# Mutating a nanobody against a bacterial coil containing protein

Target, a coil containing protein from bacteria: MSEEVIKELEQRMAEIETLKSELWEQGQYDPMMEAEYWDCQIVIKQMKEGDQADVSDLEQKKHNGMIAAQQQIHKAAQEKK

Starting nanobody (VHH), numbered sequentially along its chain: EVQLVESGGGVVQPGRSLRLSCAASGFHFMIYTMHWVRQAPGKGLEWIGNIRLRGNTLYNPSLKSLVTISRDDSTNTLYLQMNSLRAEDTAIYYCARTEFSFSSPLQFDYWGKGTLVTVSS

Here is the predicted structure of the unmutated complex.
Amino acid sequence: MSEEVIKELEQRMAEIETLKSELWEQGQYDPMMEAEYWDCQIVIKQMKEGDQADVSDLEQKKHNGMIAAQQQIHKAAQEKK
Amino acid sequence: EVQLVESGGGVVQPGRSLRLSCAASGFHFMIYTMHWVRQAPGKGLEWIGNIRLRGNTLYNPSLKSLVTISRDDSTNTLYLQMNSLRAEDTAIYYCARTEFSFSSPLQFDYWGKGTLVTVSS
């Protein structure tokens, strides 16, 4: 039911947080991992508050986080030279 | 028990279109990334594309203009629309689910049995 889906999404977010802490400095934290993290948050909010929930701040965080991850990949690649 | 069952394969003429289905059960389909993969006779696996939670898709660049992946979360069904079929599209088509892990190579934890598409004049 919806509580089980929310728990599963929360576990996925926790796994991504762990991977981020391990991979960020190496430039290996994929922007799609960031997208998955925020999409989990969005789905959780919609399940708790309804399909009409305002998710615009979460969409912005997703966008910004994906850009930051891509920039870190580029930065890490340049520094390894 | 996770199950993935493909259907819709068969013999089609070149230039025609075909829609494949993948019926999913035993897991919360809506929140999983689902993939289509094919294997032509005597060849390795070729990834076609995927669809994530919230419906975002990503495609193999060489196939992007020929295929469309969609999902219906209300019926737990994944779809592959293929257009302008060619003989080289003859293959067994599989749907698959991704195990959540970004630290390893792409891993599909569950696969369907596949459905054969034969494109022949």
């Amino acid at each position: 039911m919806s509580e089980e889906v929310i728990k599963e999404l929360e576990q996925r977010m926790a796994e991504i947080e762990t991977l981020k802490s391990e991979l960020w400095e190496q430039g290996q934290y994929d922007p799609m991992m960031e997208a998955e993290y925020w999409d989990c948050q969005i789905v959780i909010k919609q399940m708790k508050e309804g399909d009409q929930a305002d998710v615009s701040d979460l969409e912005q965080k997703k966008h910004n986080g994906m850009i930051a991850a891509q920039q870190q990949i580029h930065k890490a690649a340049q520094e390894k030279k | 028990e996770v199950q993935l069952v493909e259907s819709g394969g068969g013999v089609v003429q070149p230039g025609r279109s075909l829609r494949l289905s993948c019926a999913a059960s035993g897991f919360h389909f809506m929140i999983y990334t689902m993939h289509w993969v094919r294997q032509a006779p005597g060849k390795g696996l070729e990834w076609i594309g995927n669809i994530r939670l919230r419906g975002n898709t990503l495609y193999n660049p060489s196939l992007k203009s020929l295929v469309t992946i969609s999902r219906d979360d209300s019926t737990n069904t994944l779809y592959l629309q293929m257009n302008s079929l060619r003989a080289e599209d003859t293959a067994i088509y599989y749907c698959a689910r991704t195990e959540f892990s970004f630290s390893s190579p792409l891993q599909f934890d569950y696969w369907g049995k596949g459905t054969l598409v034969t494109v022949s004049s």

All structures and outcomes below came from computational prediction rather than from measurement.

## Step 1: Y32P, L53F

Binder Y32 in CDR1 hydrogen-bonded to target E8, and L53 in CDR2 rested against target D39 and C40. Mutant Y32P/L53F; predicted target binding diminished sharply, and the starting design remained the baseline.

The mutant could not be placed reliably on the target. Proline lacks the tyrosine hydroxyl and restricts the backbone, while phenylalanine may have crowded its site; either could have been responsible.

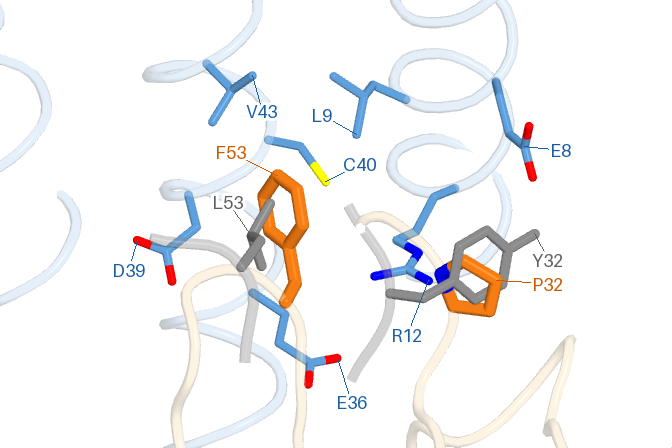
L53F and Y32P, with old side chains in gray, new ones in orange, and target residues including E8, D39 and C40 in blue. Throughout, dashed lines are the polar contacts of just the one model drawn; the text counts only contacts that most of the models share.

## Step 2: I31L, R52Y

Binder I31 in CDR1 lay against target V5, E8 and L9, with a backbone hydrogen bond to R12. Binder R52 in CDR2 touched target M32 and formed salt bridges with E36 and D39, close to the like-charged K62. Entry note: the I31L/R52Y variant was predicted to bind far less tightly than the baseline.

No dependable binding mode emerged. Losing a positive charge beside acidic residues seemed the likelier cause, although leucine's different branching could also have mattered.

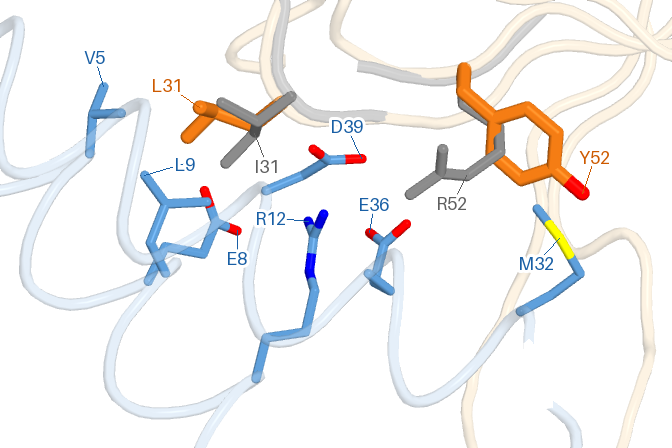
R52Y and I31L laid onto the baseline pose, near target V5, E8, L9, E36 and D39.

## Step 3: N56S

Binder N56 in CDR2 only grazed target D39 and K62. Probably, going by the prediction, N56S left the binder holding the target more tightly, and it became the baseline.

S56 made no lasting contact, while binder F100 in CDR3 exchanged target E15 for E36. A smaller side chain may have let the neighboring loops settle, but the contacts did not clearly explain the gain.

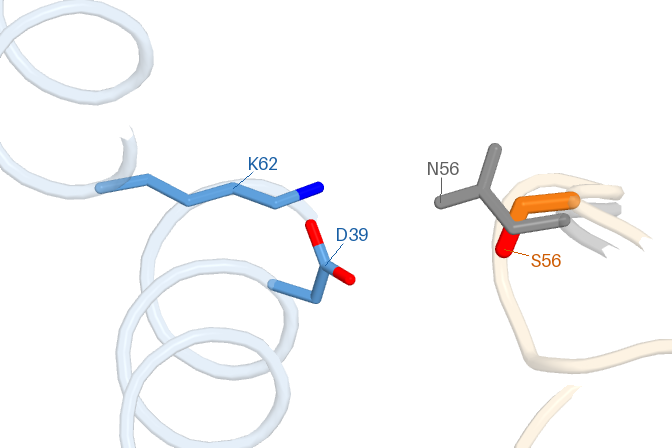
N56S beside target D39 and K62.

## Step 4: I31P, F100H

Binder I31 covered target V5, E8 and L9, and F100 leaned on target R12 and E36. Mutant I31P/F100H; computed target binding greatly diminished.

The prediction gave no trustworthy complex. Proline could have distorted the backbone that hydrogen-bonded to target R12, and histidine offered a smaller, more polar ring than phenylalanine. Their effects could not be separated.

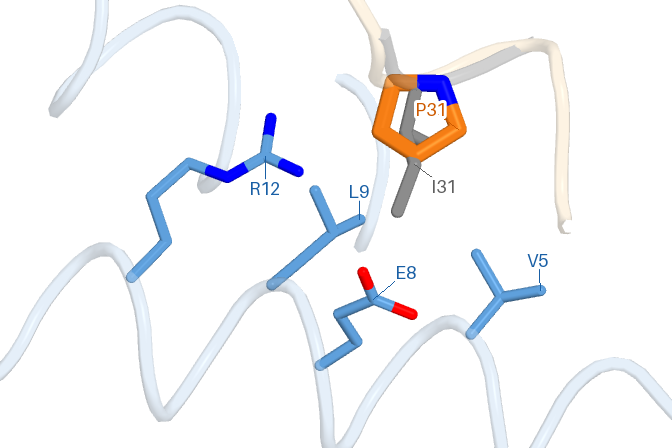
I31P laid onto the baseline pose, with target V5, E8, L9 and R12.

## Step 5: R52K, L53G

Binder R52 paired with target E36 and D39, and its neighbor L53 also touched D39. Entry note: the R52K/L53G variant was expected to bind much more weakly than the baseline.

Its position on the target was unresolved. Lysine kept the charge but lacked arginine's broad hydrogen-bonding group, and glycine removed a hydrophobic side chain while adding flexibility. Either might have unsettled CDR2.

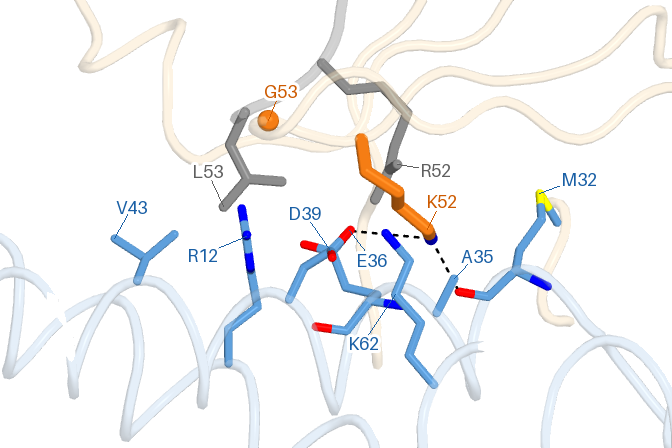
R52K and L53G near target M32, E36, D39 and V43.

## Step 6: L53M, R54G, F100P

Binder L53 touched target D39, and F100 met target R12 and E36. Binder R54 in CDR2 stretched along target D39, I42 and V43, forming salt bridges with D39 and E59. Probably, L53M/R54G/F100P left the binder with a far weaker modelled hold.

No credible pose was found. Glycine discarded arginine's charge and packing surface, and proline removed an aromatic ring, so the step said little about methionine itself.

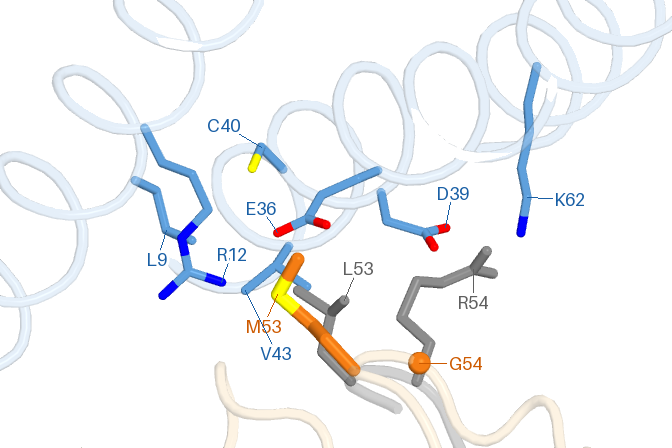
L53M and R54G near target L9, D39, C40 and V43.

## Step 7: R52Q, F100M

Binder R52 formed salt bridges with target E36 and D39, while F100 lay against target R12 and E36. Mutant R52Q/F100M; predicted target binding diminished.

Q52 touched target M32 and hydrogen-bonded to its backbone, and M100 met target E15. Target E36 gained packing from binder L53 and a hydrogen bond from binder S101. These contacts apparently fell short of replacing the salt bridges and the ring.

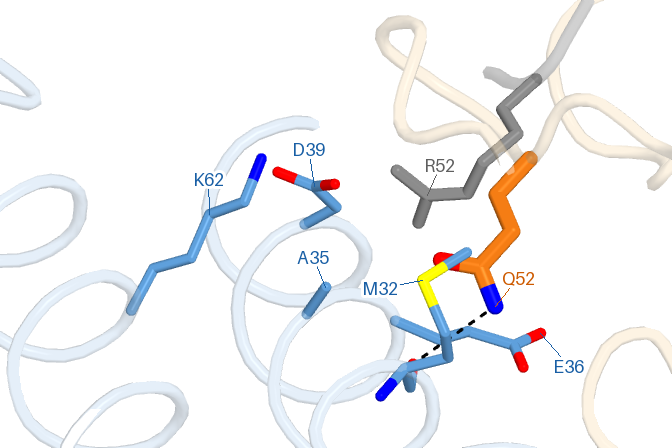
R52Q with target M32, A35, E36, D39 and K62.

## Step 8: R52V, F100Y

Binder R52 and F100 shared target E36, the former through charge and the latter through packing. Entry note: the R52V/F100Y variant was computed to bind less tightly than the baseline.

The nanobody adopted a different pose, with V52 on target M66. Y100 contacted target D30, M32, M33 and E36, hydrogen-bonding to E36 and the backbones of M32 and M33. These new bonds seemingly did not make up for the arrangement that was lost.

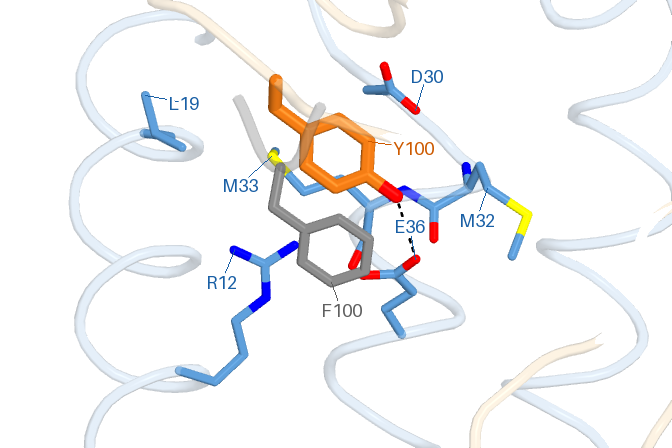
F100Y near target D30, M32, M33 and E36, with the old binder laid onto the new pose.

## Step 9: I31Y

Binder I31 nestled among target V5, E8 and L9, its backbone bonded to R12. Probably, I31Y left the binder attached far less tightly, according to the prediction.

This mutation alone was enough to leave the pose uncertain. The helical surface there likely suited a compact aliphatic side chain and could not accommodate a long ring with a polar tip.

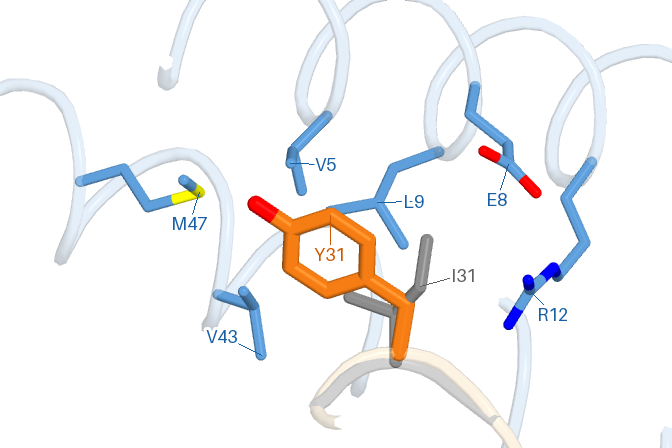
I31Y laid onto the baseline pose, near target V5, E8, L9 and R12.

## Step 10: L53M, F102T

Binder L53 touched target D39, and F102 in CDR3 rested on target L19 and M33. Mutant L53M/F102T; predicted target binding enhanced. Both mutations joined N56S in the baseline.

M53 reached target L9, D39, C40 and V43. T102 had no stable partner, but binder F100 picked up target E15 and M33. Flexible methionine may have filled its largely hydrophobic site better, and the smaller threonine may have made room for F100. Neither could be credited alone.

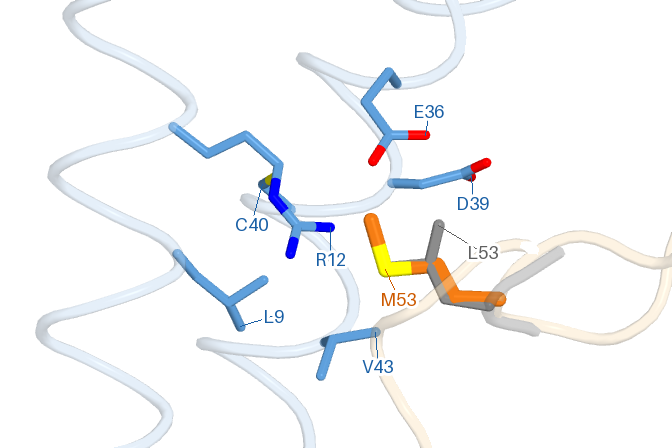
L53M among target L9, D39, C40 and V43.

## Step 11: R54S, F100S, S101R

Binder R54 paired with target D39 and E59. In CDR3, F100 now spanned target R12, E15, I16, M33 and E36, while S101 brushed E15. Entry note: the R54S/F100S/S101R variant was predicted to bind much less tightly than the baseline.

The complex could not be modelled with confidence. The serines presumably gave up too much packing and charge pairing, and an arginine at 101 brought no rescue.

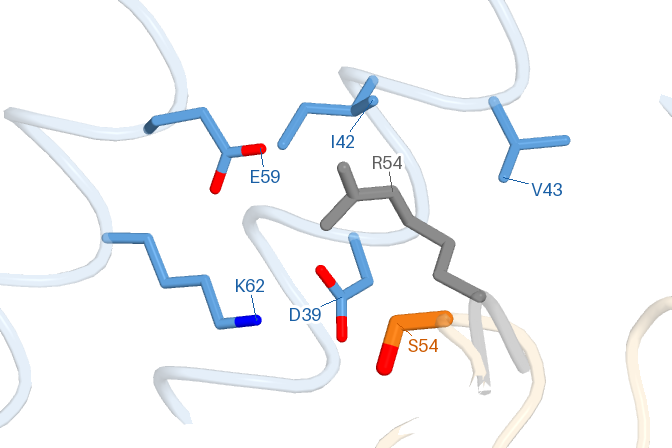
R54S laid onto the baseline pose, with target D39, I42, V43, E59 and K62.

## Step 12: H28K, I31M, F100K

Binder H28 in CDR1 touched target V5, I31 covered target V5, E8 and L9, and F100 occupied the patch around target R12 and I16. Probably, H28K/I31M/F100K left the binder with far weaker computed binding.

No reliable contacts could be read. K100 might have been repelled by target R12, and methionine might have fitted less snugly than isoleucine, but the cause was not isolated.

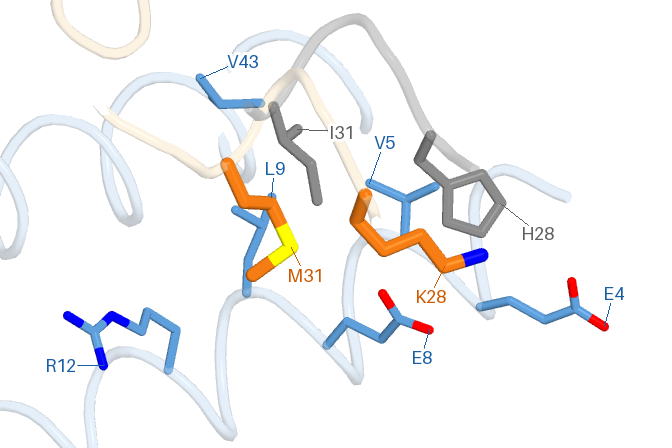
I31M and H28K near target E4, V5, E8 and L9.

## Step 13: L58F, T102S, S103T

Binder L58 in CDR2 and T102 in CDR3 had no persistent target contact, and S103 only skimmed target D30. Mutant L58F/T102S/S103T; modelled target binding enhanced. All three mutations were carried into the baseline.

F58 settled against target M32, whereas S102 and T103 held no steady contact. Aromatic rings pack well against methionine, which made F58 a plausible contributor, though indirect effects from CDR3 remained possible.

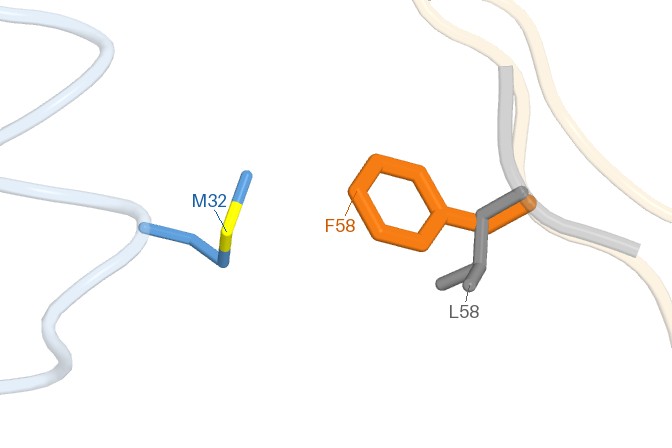
L58F beside target M32.

## Step 14: I31A, R52L, F100D

Binder I31 sat on target V5, E8 and L9; R52 paired with target E36 and D39; and F100 spanned target R12, E15, I16, M33 and E36. Entry note: the I31A/R52L/F100D variant was expected to bind far more weakly than the baseline.

The pose changed. A31 lost steady contact, and L52 touched target E36 and D39 without complementing their charge. D100 met target L19 and formed a salt bridge with R12, but lay near E15, whose repulsion may have offset that attraction.

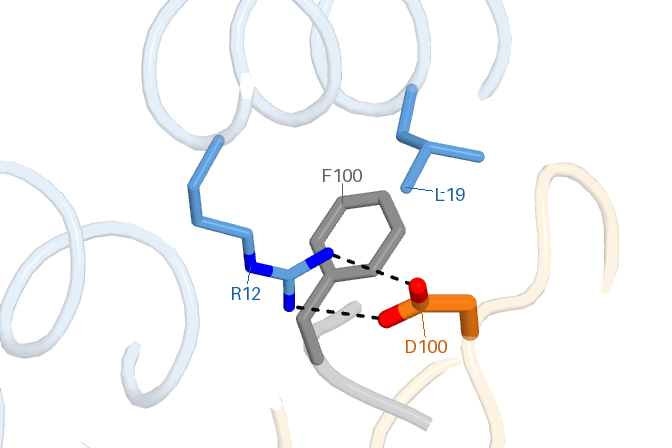
F100D with target R12 and L19, the old binder laid onto the new pose.

## Step 15: H28K, I31D, S101M

Binder H28 and I31 shared target V5, with I31 extending to E8 and L9, while binder S101 lightly touched target L19 and M33. Probably, H28K/I31D/S101M left the binder with a much looser predicted grip.

No convincing placement resulted. In the baseline pose, aspartate would have put a negative charge beside target E8 and against hydrophobic residues, one possible explanation for the loss.

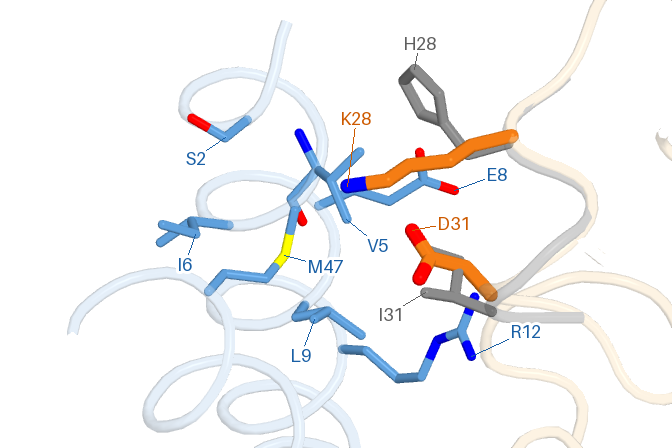
I31D and H28K laid onto the baseline pose, near target V5, E8, L9 and R12.

## Step 16: M30F

Binder M30 in CDR1 made only glancing contact with target V43 and M47. Mutant M30F; predicted target binding roughly preserved. The baseline kept M30.

F30 lay against target V5, and binder R52 gained contact with target A35. Binder H28 and I31 already touched V5, so further packing there perhaps added little.

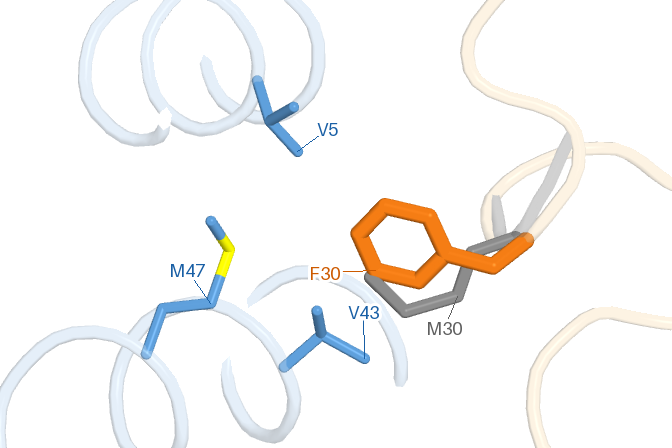
M30F with target V5, V43 and M47.

## Step 17: H28K, Y32K, S101M

Binder H28 touched target V5, Y32 both packed against and hydrogen-bonded to target E8, and S101 grazed target L19 and M33. Entry note: the H28K/Y32K/S101M variant was computed to bind far less tightly than the baseline.

K28 contacted target M1 and V5, and M101 reached target M32. K32 formed a salt bridge with target E8 but sat near the positive R12. That repulsion and the missing ring may have contributed, although the other mutations could not be excluded.

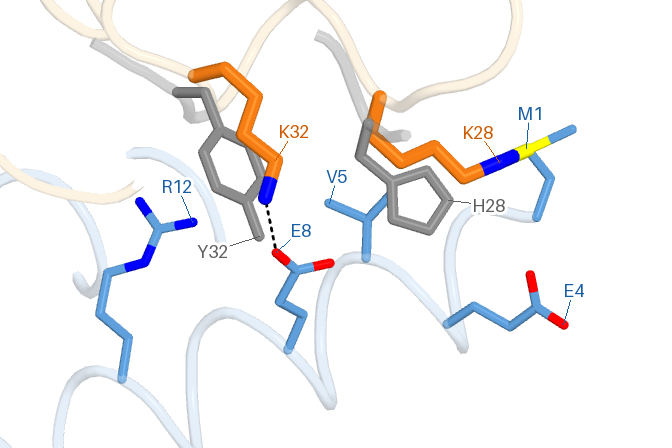
H28K and Y32K near target M1, V5, E8 and R12.

## Step 18: R52M

Binder R52 rested on target M32 and bridged E36 and D39, near K62. Probably, as modelled, R52M left the binder holding the target far less tightly.

M52 packed against target A35 and E36, without salt bridges. Elsewhere, binder H28 and T33 gained hydrogen bonds to target E8 and E36, respectively, and binder W47 met target I73, while F100 lost target E15 and M33. This isolated mutation suggested that arginine's pairing with the acidic patch outweighed any repulsion from K62.

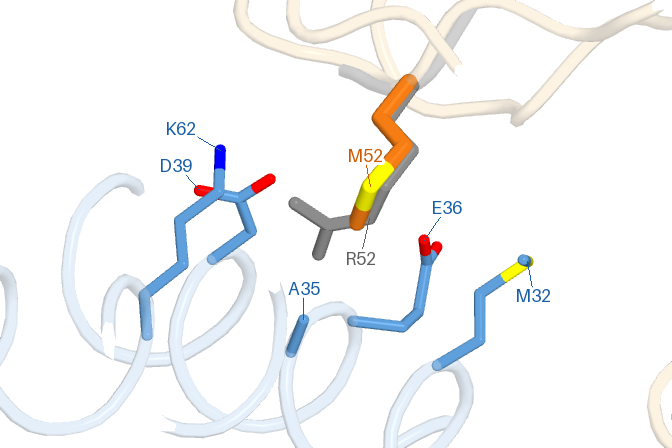
R52M near target M32, A35, E36 and D39, with the old binder laid onto the new pose.

## The final design

The best design came from step 13 and carried L53M, N56S, L58F, F102S and S103T relative to the start. Its predicted binding was far better than that of the starting design, and its interface was modelled confidently.

Final sequence: EVQLVESGGGVVQPGRSLRLSCAASGFHFMIYTMHWVRQAPGKGLEWIGNIRMRGSTFYNPSLKSLVTISRDDSTNTLYLQMNSLRAEDTAIYYCARTEFSSTSPLQFDYWGKGTLVTVSS

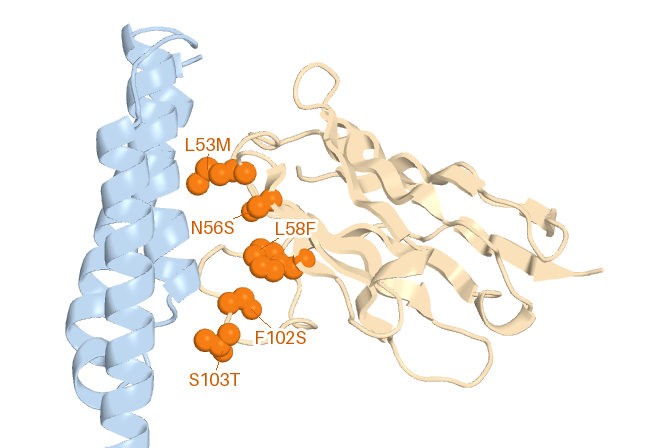
The whole final complex, with the target in pale blue, the binder in pale orange, and side chains that differ from the start as orange spheres.

## What this target wanted from a binder

The predictions favored arginines in CDR2 facing the acidic residues of the target's helices: R52 for E36 and D39, and R54 for D39 and E59. Every variant replacing either fared worse, although only R52 was tested alone. Nearby, they favored flexible, hydrophobic M53 against target L9 and C40, and aromatic F58 against target M32, each introduced alongside other mutations. Serine at 56 helped on its own without a steady contact.

In CDR1, the favored arrangement was compact, branched I31 against target V5, E8 and L9, flanked by H28 on V5 and Y32 hydrogen-bonded to E8. Position 30 tolerated phenylalanine. In CDR3, it was the nonpolar ring of F100 across target R12, E15, I16, M33 and E36, although F100 was never mutated alone. The ring at 102 was dispensable, at least alongside M53.

The predictions argued most directly against a bulky ring at 31 and an uncharged side chain at 52. Combined mutations also cautioned against proline or glycine at contact positions, and against new charges at 31, 32 or 100, where target R12 lay close to E8 and E15 and either sign risked repulsion.